Client: The target is a hemerythrin family protein from Xanthomonadaceae, and the site is awkward. Its helices show greasy patches, but arginines crowd around them, with a few acids and histidines nearby. A binder must cover the grease and still give those charges suitable partners. Here is what I have.
The target sequence: MPPSELSAKDPLPAPAATGTPASIAALADLLARQAASGQPIPWSPALSVGIASIDAQHRVLLAYVNQLSGALARGQSAEVLGDVLHGLEAYTRLHFRHEERLFALHGWQESDDHAHGHRAFEAQLAGFGQRLAAGDATLAAEVLAFMIRWLADHILVDDIAYSGFLQERGVR
The starting binder: MTPEERRRARIARLTKRMNRYIDQMLERFEAAFPDDDDIADDGALDRFYAEPESARIIGNKERAIEQIHELQAQ

Computed backbone of the complex, before any changes:
């Protein structure tokens, strides 16, 4: 039984442990268990990268993950699940282009590696959307687990990597 | 139609509406920044999101998300 120990009110683990592979994996596992139960993942200061504009976009991405989790828990049709995934795909593209513009503007040296990760994620998400639209509603739980793990990695590892660089250049 | 069937139908309609707002915003973004290599200044992104039409689309999208979450919590 996936535990419902994480609820909308439960705090996330302390941020001091984030950034190591074991602590990120443990956080991703806890969030995946909460989402599988249909419980929304609350925003927490532990998810902040220290840049308000980026945090706001990450909050929207988290809201889409919660929408997918809720749609699965309520037994929404494959069409509805596909529509949620489309919106997630579209907003992720907007978010990635926003980050990539910031990198280009400020000359961040790791920008190519970061953008490569963005392209890989976009391709996987589009692939999931196509498979789900073809009628495999059980795929949506697999997509949800993938999204939660990616969101944890993206926020806590990939985006933290640029946070100090951009903050030193006045990005807020 | 049962209450649960009505809830599912409302969620489905709100999801499609939310997607239209996101698609509009992406289209506006790509029109405003058609070349990834041609960045004017760091204020251009802030101004784009502050435009009345961008703010309207974002607000409508957020309202749709909130309504969906409320219905899913029932």
């Amino acid at each position: 039984m996936p535990p419902s120990e994480l609820s909308a009110k439960d705090p996330l683990p302390a941020p001091a442990a984030t950034g190591t592979p074991a602590s990120i994996a443990a956080l991703a596992d806890l969030l995946a268990r909460q989402a599988a139960s249909g419980q929304p993942i609350p925003w927490s200061p532990a998810l902040s990268v220290g840049i308000a504009s980026i945090d706001a976009q990450h909050r929207v991405l988290l809201a889409y993950v919660n929408q997918l989790s809720g749609a699965l828990a309520r037994g929404q049709s494959a069409e509805v699940l596909g529509d949620v995934l489309h919106g997630l795909e579209a907003y992720t593209r907007l978010h990635f282009r926003h980050e990539e513009r910031l990198f280009a503007l400020h000359g961040w040296q790791e920008s190519d590696d970061h953008a490569h990760g963005h392209r890989a994620f976009e391709a996987q998400l589009a692939g999931f959307g196509q498979r789900l639209a073809a009628g495999d509603a059980t795929l949506a739980a697999e997509v949800l687990a993938f999204m939660i793990r990616w969101l944890a990695d993206h926020i806590l590892v990939d985006d933290i990597a640029y946070s100090g660089f951009l903050q030193e250049r006045g990005v807020r | 139609m049962t209450p649960e069937e009505r809830r599912r139908a409302r969620i489905a309609r709100l999801t499609k509406r939310m997607n239209r707002y996101i698609d509009q915003m992406l289209e506006r973004f790509e029109a405003a920044f058609p070349d990834d290599d041609d960045i004017a200044d760091d204020g251009a992104l802030d101004r784009f999101y502050a435009e009345p039409e961008s703010a309207r689309i974002i607000g409508n999208k957020e309202r749709a998300i909130e309504q969906i979450h409320e219905l899913q919590a029932q």

Consultant: Computed interface scores, not laboratory measurements, stand behind every structure and every statement about binding here. In the starting model, the binder's helix 1 does most of the work. Its Met25, Leu26 and Phe29 cover the target's Leu94, while Glu4 pairs with the target's Arg74 and Lys16 with Glu79 and Asp83. Helix 2 adds Leu45 and Tyr49 near the target's His98, and helix 3 adds Gln72 near Gln67. This is the first baseline.

Client: Take Met25 on helix 1 and Phe33 in the loop after it. Can the M25Q/F33A design out-bind the baseline?

Consultant: No, it is predicted to fall far short, so the baseline stays. Met25 packs on the target's Leu94, and Phe33 packs on Arg101 while its backbone hydrogen-bonds to that residue. With both replaced, the model finds no pose it can trust, so there are no new contacts to read. A likely reason is that polar Gln suits Leu94 poorly and Ala is too small to cover Arg101, but the two effects can't be separated.

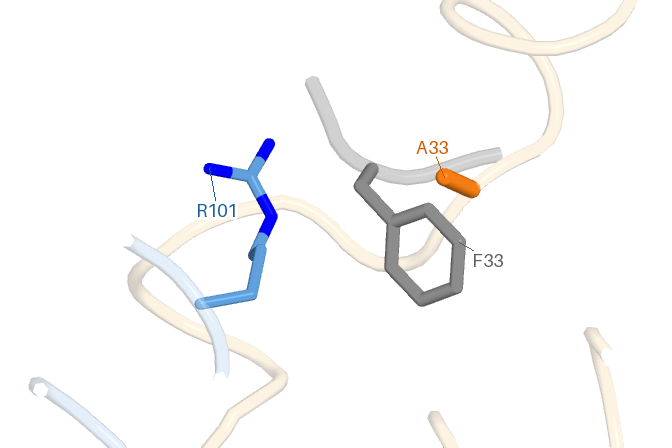
F33A laid onto the baseline's pose, with the old side chain gray, the new one orange and the target's Arg101 blue. In every panel, a dashed line is a polar contact in that particular model; the discussion ignores those that don't recur across predictions.

Client: Next, Arg7 near the start of helix 1 and Ala40 in the loop. Does R7Y/A40L strengthen how the binder holds onto the target?

Consultant: Yes, predicted binding is far stronger, and this design becomes the baseline. Arg7 sits close to the target's Arg74, like charge against like. Tyr7 packs on that arginine instead. Ala40 has no steady contact, whereas Leu40 packs on Arg101. Glu30 also gains a salt bridge with Arg93, though Gln72 gives up its contacts with Gln67, Gly70 and Arg74. Removing the charge clash probably helps, but the pair arrives together, so neither replacement earns sole credit.

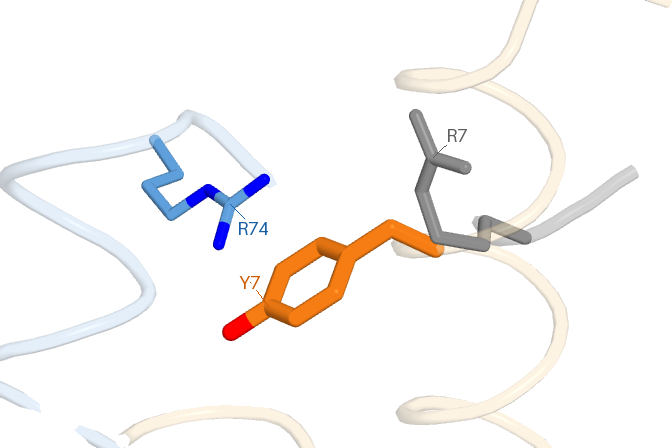
Close-up of R7Y beside the target's Arg74.

Client: Suppose someone swapped in E4A/Q72L, one replacement near each end of the chain. Would that be an upgrade for binding?

Consultant: No, the prediction is a large downgrade, and the baseline stands. Glu4 holds a salt bridge with the target's Arg74; Ala4 only grazes Gln76. Gln72, on helix 3, packs on Pro40 and hydrogen-bonds to the backbone of Asn66. Leu72 still packs on both residues but can't make that bond. Tyr7 and Asp36 pick up new polar contacts with Arg74 and Arg101, evidently not enough to compensate. The plainest inference is that lost charge and polarity both cost something.

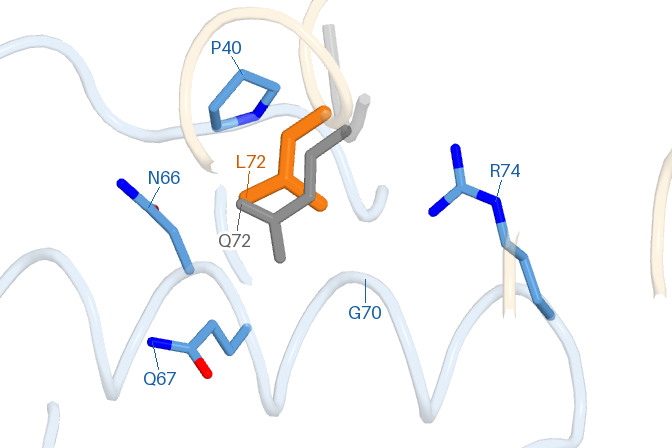
Close-up of Q72L near the target's Pro40, Asn66, Gln67, Gly70 and Arg74.

Client: Glu4 again, now with Phe29 further along helix 1. Is binding preserved, improved or reduced following E4M/F29Y?

Consultant: Reduced, and by a wide margin in the predictions; the baseline is unchanged. Met4 loses the salt bridge with Arg74, as any uncharged side chain would. Tyr29 keeps its packing on the target's Leu94, Arg97 and Arg101 and adds a hydrogen bond to Arg101, but no longer packs on His98. Elsewhere, Lys16 loses its salt bridge with Glu79, and Tyr49 its hydrogen bond to His98. The missing charge at position 4 is a reasonable suspect, though Tyr29 may share the blame.

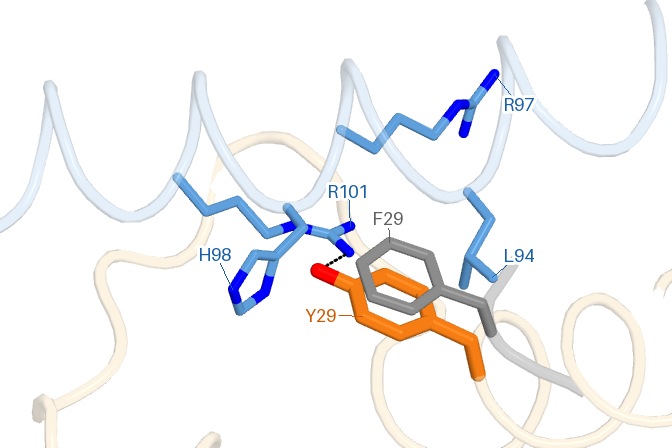
Close-up of F29Y among the target's Leu94, Arg97, His98 and Arg101.

Client: Does E30D/Q72H strengthen or weaken the complex with the target? One is at the end of helix 1, the other on helix 3.

Consultant: It is expected to weaken it badly, so nothing carries forward. Glu30 pairs with the target's Arg93. The shorter Asp30 keeps the negative charge but pairs with Arg97 instead. His72 loses both the packing on Pro40 and the hydrogen bond to Asn66's backbone, leaving light touches on Gln67, Gly70, Ala71 and Arg74. Since a salt bridge survives at position 30, the weaker grip at 72 may matter more, but the paired test can't settle it.

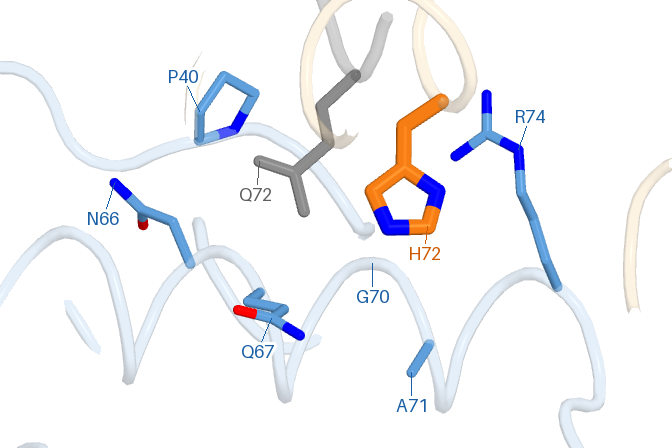
Close-up of Q72H near the target's Pro40, Asn66, Gln67, Gly70, Ala71 and Arg74.

Client: Now Met18, mid-helix 1, and Ile39 in the loop. Does M18R/I39A hurt the binder's binding?

Consultant: No, it is predicted to help, by a clear margin, and it becomes the new baseline. Met18 packs on the target's Tyr64. Arg18 keeps that packing and adds hydrogen bonds to Tyr64 and Gln67. Ile39 has no steady contact, while Ala39's backbone hydrogen-bonds to Arg101. Nearby, Asp35 now pairs with Arg97 and Asp37 with Arg101. Arg18 probably suits its polar neighbors better than Met does, but the loop changes too, so the gain belongs to the pair.

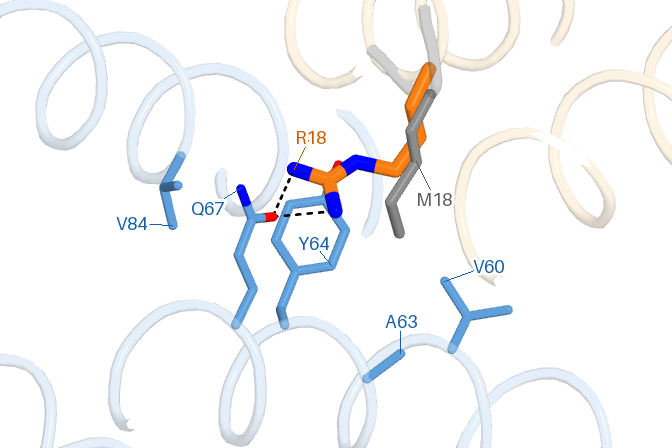
Close-up of M18R near the target's Val60, Ala63, Tyr64, Gln67 and Val84.

Client: Can an A12M/R18I design out-bind that? Both positions are on helix 1.

Consultant: No, it falls far short in the predictions, and the baseline holds. Ala12 barely reaches the target's Val80; Met12 packs on Glu79. Ile18 keeps only faint contact with Tyr64 and Gln67, where Arg18 has hydrogen bonds. Gln72 also loses its bond to Gln67's backbone, and Met25 its packing on Leu94. The likeliest cost is the lost polar reach at 18, though Met12 beside an acid may not help.

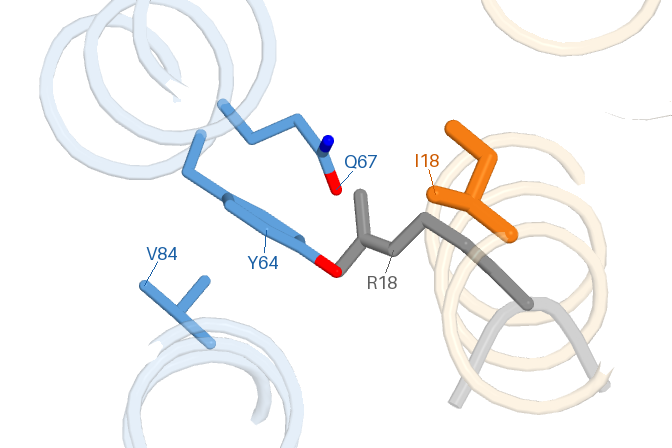
Close-up of R18I near the target's Tyr64, Gln67 and Val84.

Client: Does R18S/F29I strengthen how the binder holds onto the target?

Consultant: No, predicted binding gets much weaker, and the baseline remains. Arg18 supplies the hydrogen bonds to the target's Tyr64 and Gln67, and Phe29 packs on Leu94, Arg97 and His98. With Ser18 and Ile29 in place, the modelled pose is too uncertain to interpret. Ser is much shorter than Arg, and Ile has no aromatic ring, so both spots plausibly lose contact.

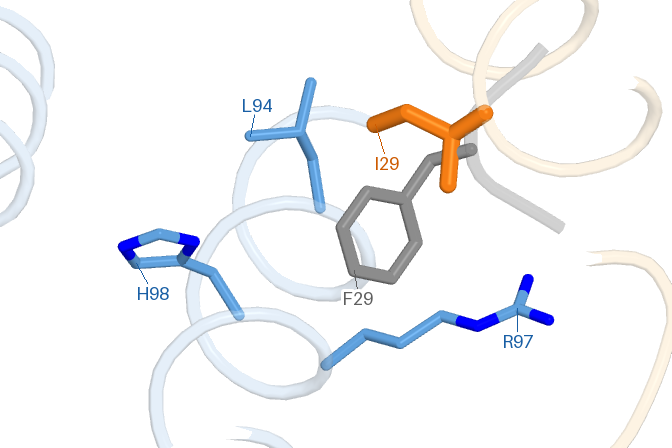
Close-up of F29I near the target's Leu94, Arg97 and His98.

Client: Suppose someone swapped in R8L/F29M, again on helix 1. Would that be an upgrade?

Consultant: No, a large downgrade by prediction, and the baseline stays put. Arg8 only grazes the target's Gln76, while Leu8 packs on Gln76 and Glu79. Met29 packs on Leu94, His98 and Arg101 but leaves Arg97. Meanwhile Glu4 loses its salt bridge with Arg74, and Asn19 its hydrogen bond to Tyr64. Losing the aromatic ring at 29 may contribute, yet several contacts improve, so the contacts don't fully explain so large a drop.

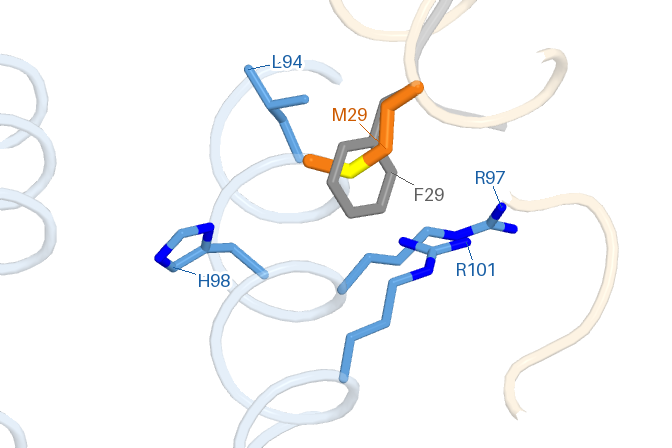
Close-up of F29M among the target's Leu94, Arg97, His98 and Arg101.

Client: Is binding preserved, improved or reduced following D23E/Y49P, on helices 1 and 2?

Consultant: Reduced, heavily, according to the predictions; the baseline is kept. Asp23 hydrogen-bonds to the target's His86 and packs on it. Tyr49 does the same with His98. The model offers no dependable pose for the new pair. Proline commonly disrupts helices and also lacks Tyr's ring and hydroxyl, so P49 is the natural suspect, but D23E is never isolated from it.

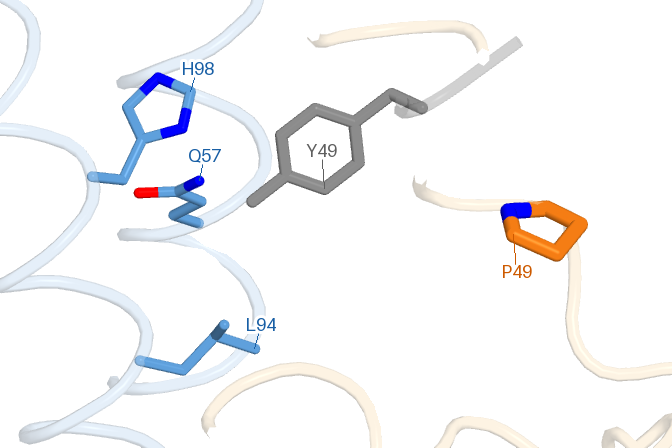
Y49P laid onto the baseline's pose, near the target's Gln57, Leu94 and His98.

Client: Does F29H/L40R strengthen or weaken the complex?

Consultant: It is predicted to weaken it severely, leaving the baseline in place. His29 still packs on the target's Leu94 and Arg97 but lets go of His98. Leu40 packs on Leu105, and Arg40 finds no steady contact at all. Tyr49 also loses its hydrogen bond to His98, and Met25 its packing on Leu94. One inference covers both sites: each swaps a greasy side chain for a more polar one where grease is being covered.

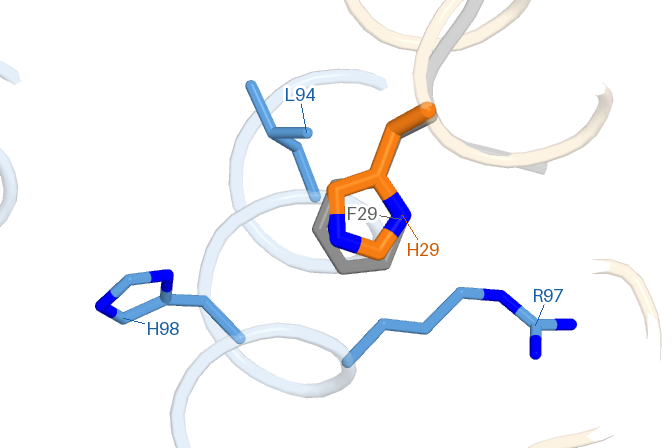
Close-up of F29H near the target's Leu94, Arg97 and His98.

Client: Back to position 7, with Asp37 in the loop. Does Y7H/D37N hurt the binder's binding?

Consultant: Yes, the predictions say it hurts, plainly though less drastically than some designs, and the baseline stands. Tyr7 packs on the target's Arg74; His7 barely makes contact. Asp37 has a salt bridge with Arg101, and Asn37 merely brushes it. Glu4 also loses its pairing with Arg74. Asn has no charge to offer an arginine, which probably accounts for part of the loss, with the smaller ring at 7 another possible part.

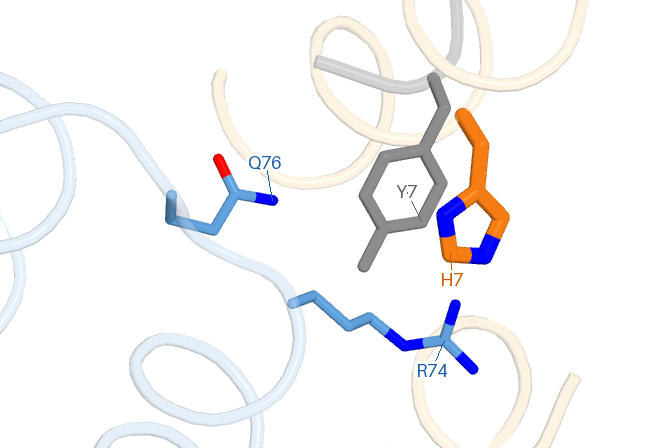
Close-up of Y7H near the target's Arg74 and Gln76.

Client: Can an E30K/Q72E design out-bind the baseline?

Consultant: No, it is predicted to fall far behind, so the baseline is unchanged. Glu30 pairs with the target's Arg93, whereas Lys30 only skims Arg97. Gln72 hydrogen-bonds to the backbone of Gln67 and packs on Gln67 and Gly70; Glu72 barely touches Gln67 and Arg74. Placing a positive charge among arginines is the likeliest problem, with the weakened contact at 72 alongside it.

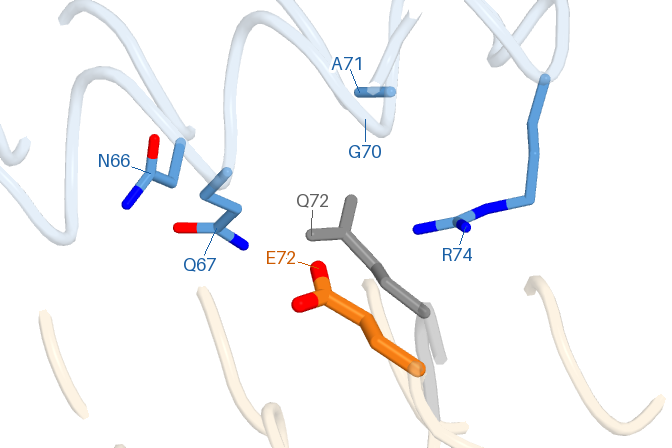
Close-up of Q72E near the target's Asn66, Gln67, Gly70, Ala71 and Arg74.

Client: The same lysine with a different partner, then: does E30K/D42P strengthen the binder's hold?

Consultant: No, binding is again predicted to be far weaker, and the baseline stays. Asp42, in the loop, barely touches the target's Leu105 and His106, so it has little direct contact to lose. No reliable pose emerges for this design. The charge reversal at 30 again offers a sensible explanation, although a proline in the loop could add trouble of its own.

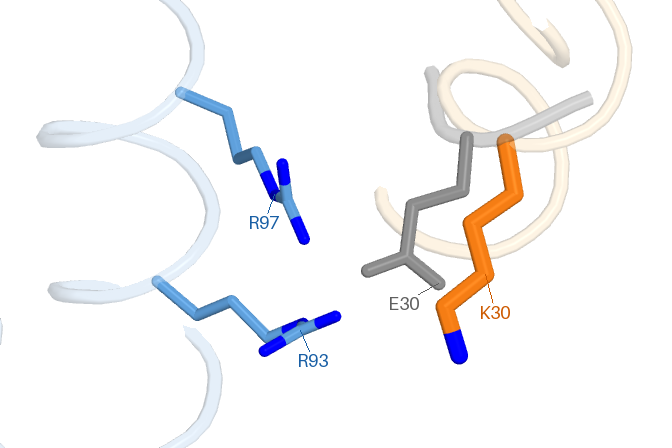
E30K laid onto the baseline's pose, near the target's Arg93 and Arg97.

Client: Suppose someone swapped in L40D/L45M, in the loop and on helix 2. Is that an upgrade?

Consultant: No, more of a wash: predicted binding is about the same, so the baseline is retained. Leu40 packs on the target's Leu105, and Asp40 barely touches it. Ala39 makes up ground, though, packing on Arg101, Ala104 and Leu105. Met45 keeps all of Leu45's packing on His98, Arg101 and Leu102, as one might expect from another flexible, greasy side chain.

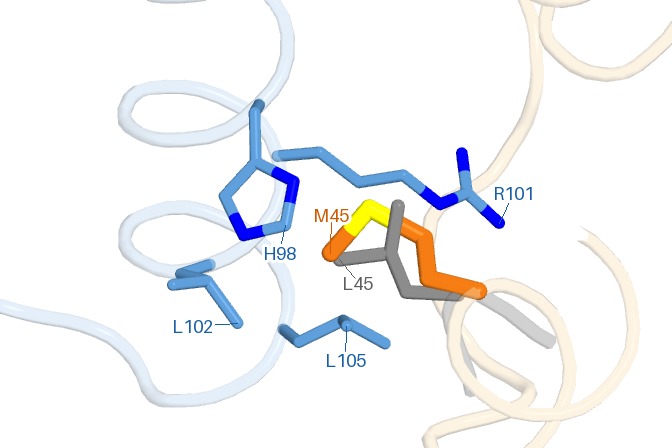
Close-up of L45M near the target's His98, Arg101, Leu102 and Leu105.

Client: Is binding preserved, improved or reduced following M25F/Q72L?

Consultant: Reduced, by a plain margin in the predictions; the baseline holds. Phe25 still packs on the target's Leu94, just as Met25 does. Leu72 packs on Asn66 and Gln67 but loses the hydrogen bond to Gln67's backbone. That lost bond is the clearest difference, so it is the likelier cause, though a bulkier ring at 25 might also fit less well.

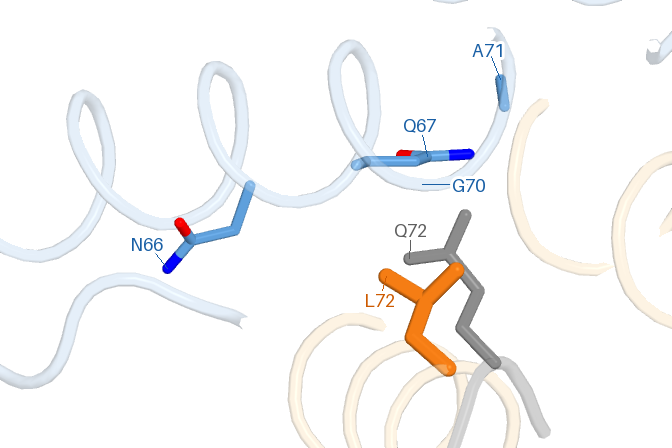
Close-up of Q72L near the target's Asn66, Gln67, Gly70 and Ala71.

Client: And E30Q/Y49H: does it strengthen or weaken the complex?

Consultant: It is predicted to weaken it greatly, and the baseline is kept. Glu30 pairs with the target's Arg93, and Tyr49 both packs on His98 and hydrogen-bonds to it. The model gives no pose firm enough to show what replaces them. Gln lacks the charge for a salt bridge, which likely matters, but His49 changes at the same time.

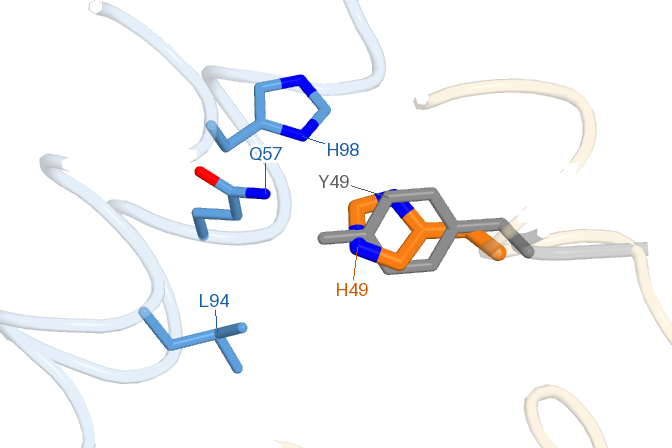
Y49H laid onto the baseline's pose, near the target's Gln57, Leu94 and His98.

Client: So which design comes out on top?

Consultant: The one carrying R7Y/A40L and M18R/I39A, predicted to be far better than the start.
The final binder: MTPEERYRARIARLTKRRNRYIDQMLERFEAAFPDDDDALDDGALDRFYAEPESARIIGNKERAIEQIHELQAQ

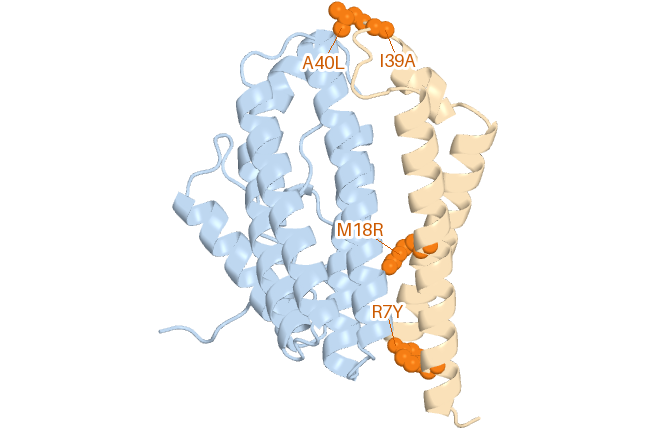
The whole final complex, with the target pale blue, the binder pale orange and the side chains that differ from the start shown as orange spheres.

Client: What does this target want from a binder, then?

Consultant: The predictions favor a helix 1 that is greasy in the middle and acidic toward both ends. Met25, Leu26 and Phe29 cover the target's Leu94. Every replacement tried at Phe29 (Tyr, Ile, Met, His) comes with a large predicted loss, always beside a second edit, so keep Phe there.

Give the arginines acids: Glu4 for Arg74, Glu30 for Arg93, Asp35 for Arg97 and Asp37 for Arg101. At position 30, even Asp falls short in its pairing, as do Lys and Gln. Lys16 answers the target's own acids, Glu79 and Asp83.

At 7, favor an aromatic that packs on Arg74; Tyr looks better than Arg or His. At 18, favor Arg, which reaches Tyr64 and Gln67 where Ile and Ser don't appear to. At 72, keep Gln: Leu, His and Glu all lose its hydrogen bond, and all accompany weaker predictions. Tyr49 suits His98.

The loop is more forgiving at 40, where Asp, paired with L45M, roughly ties with Leu. Position 45 seems to need only a greasy side chain.

Avoid positive charge facing the arginines, small or polar side chains over the greasy patch, and proline within the helices. Most of these lessons come from paired edits, so treat them as strong hints and test them one at a time.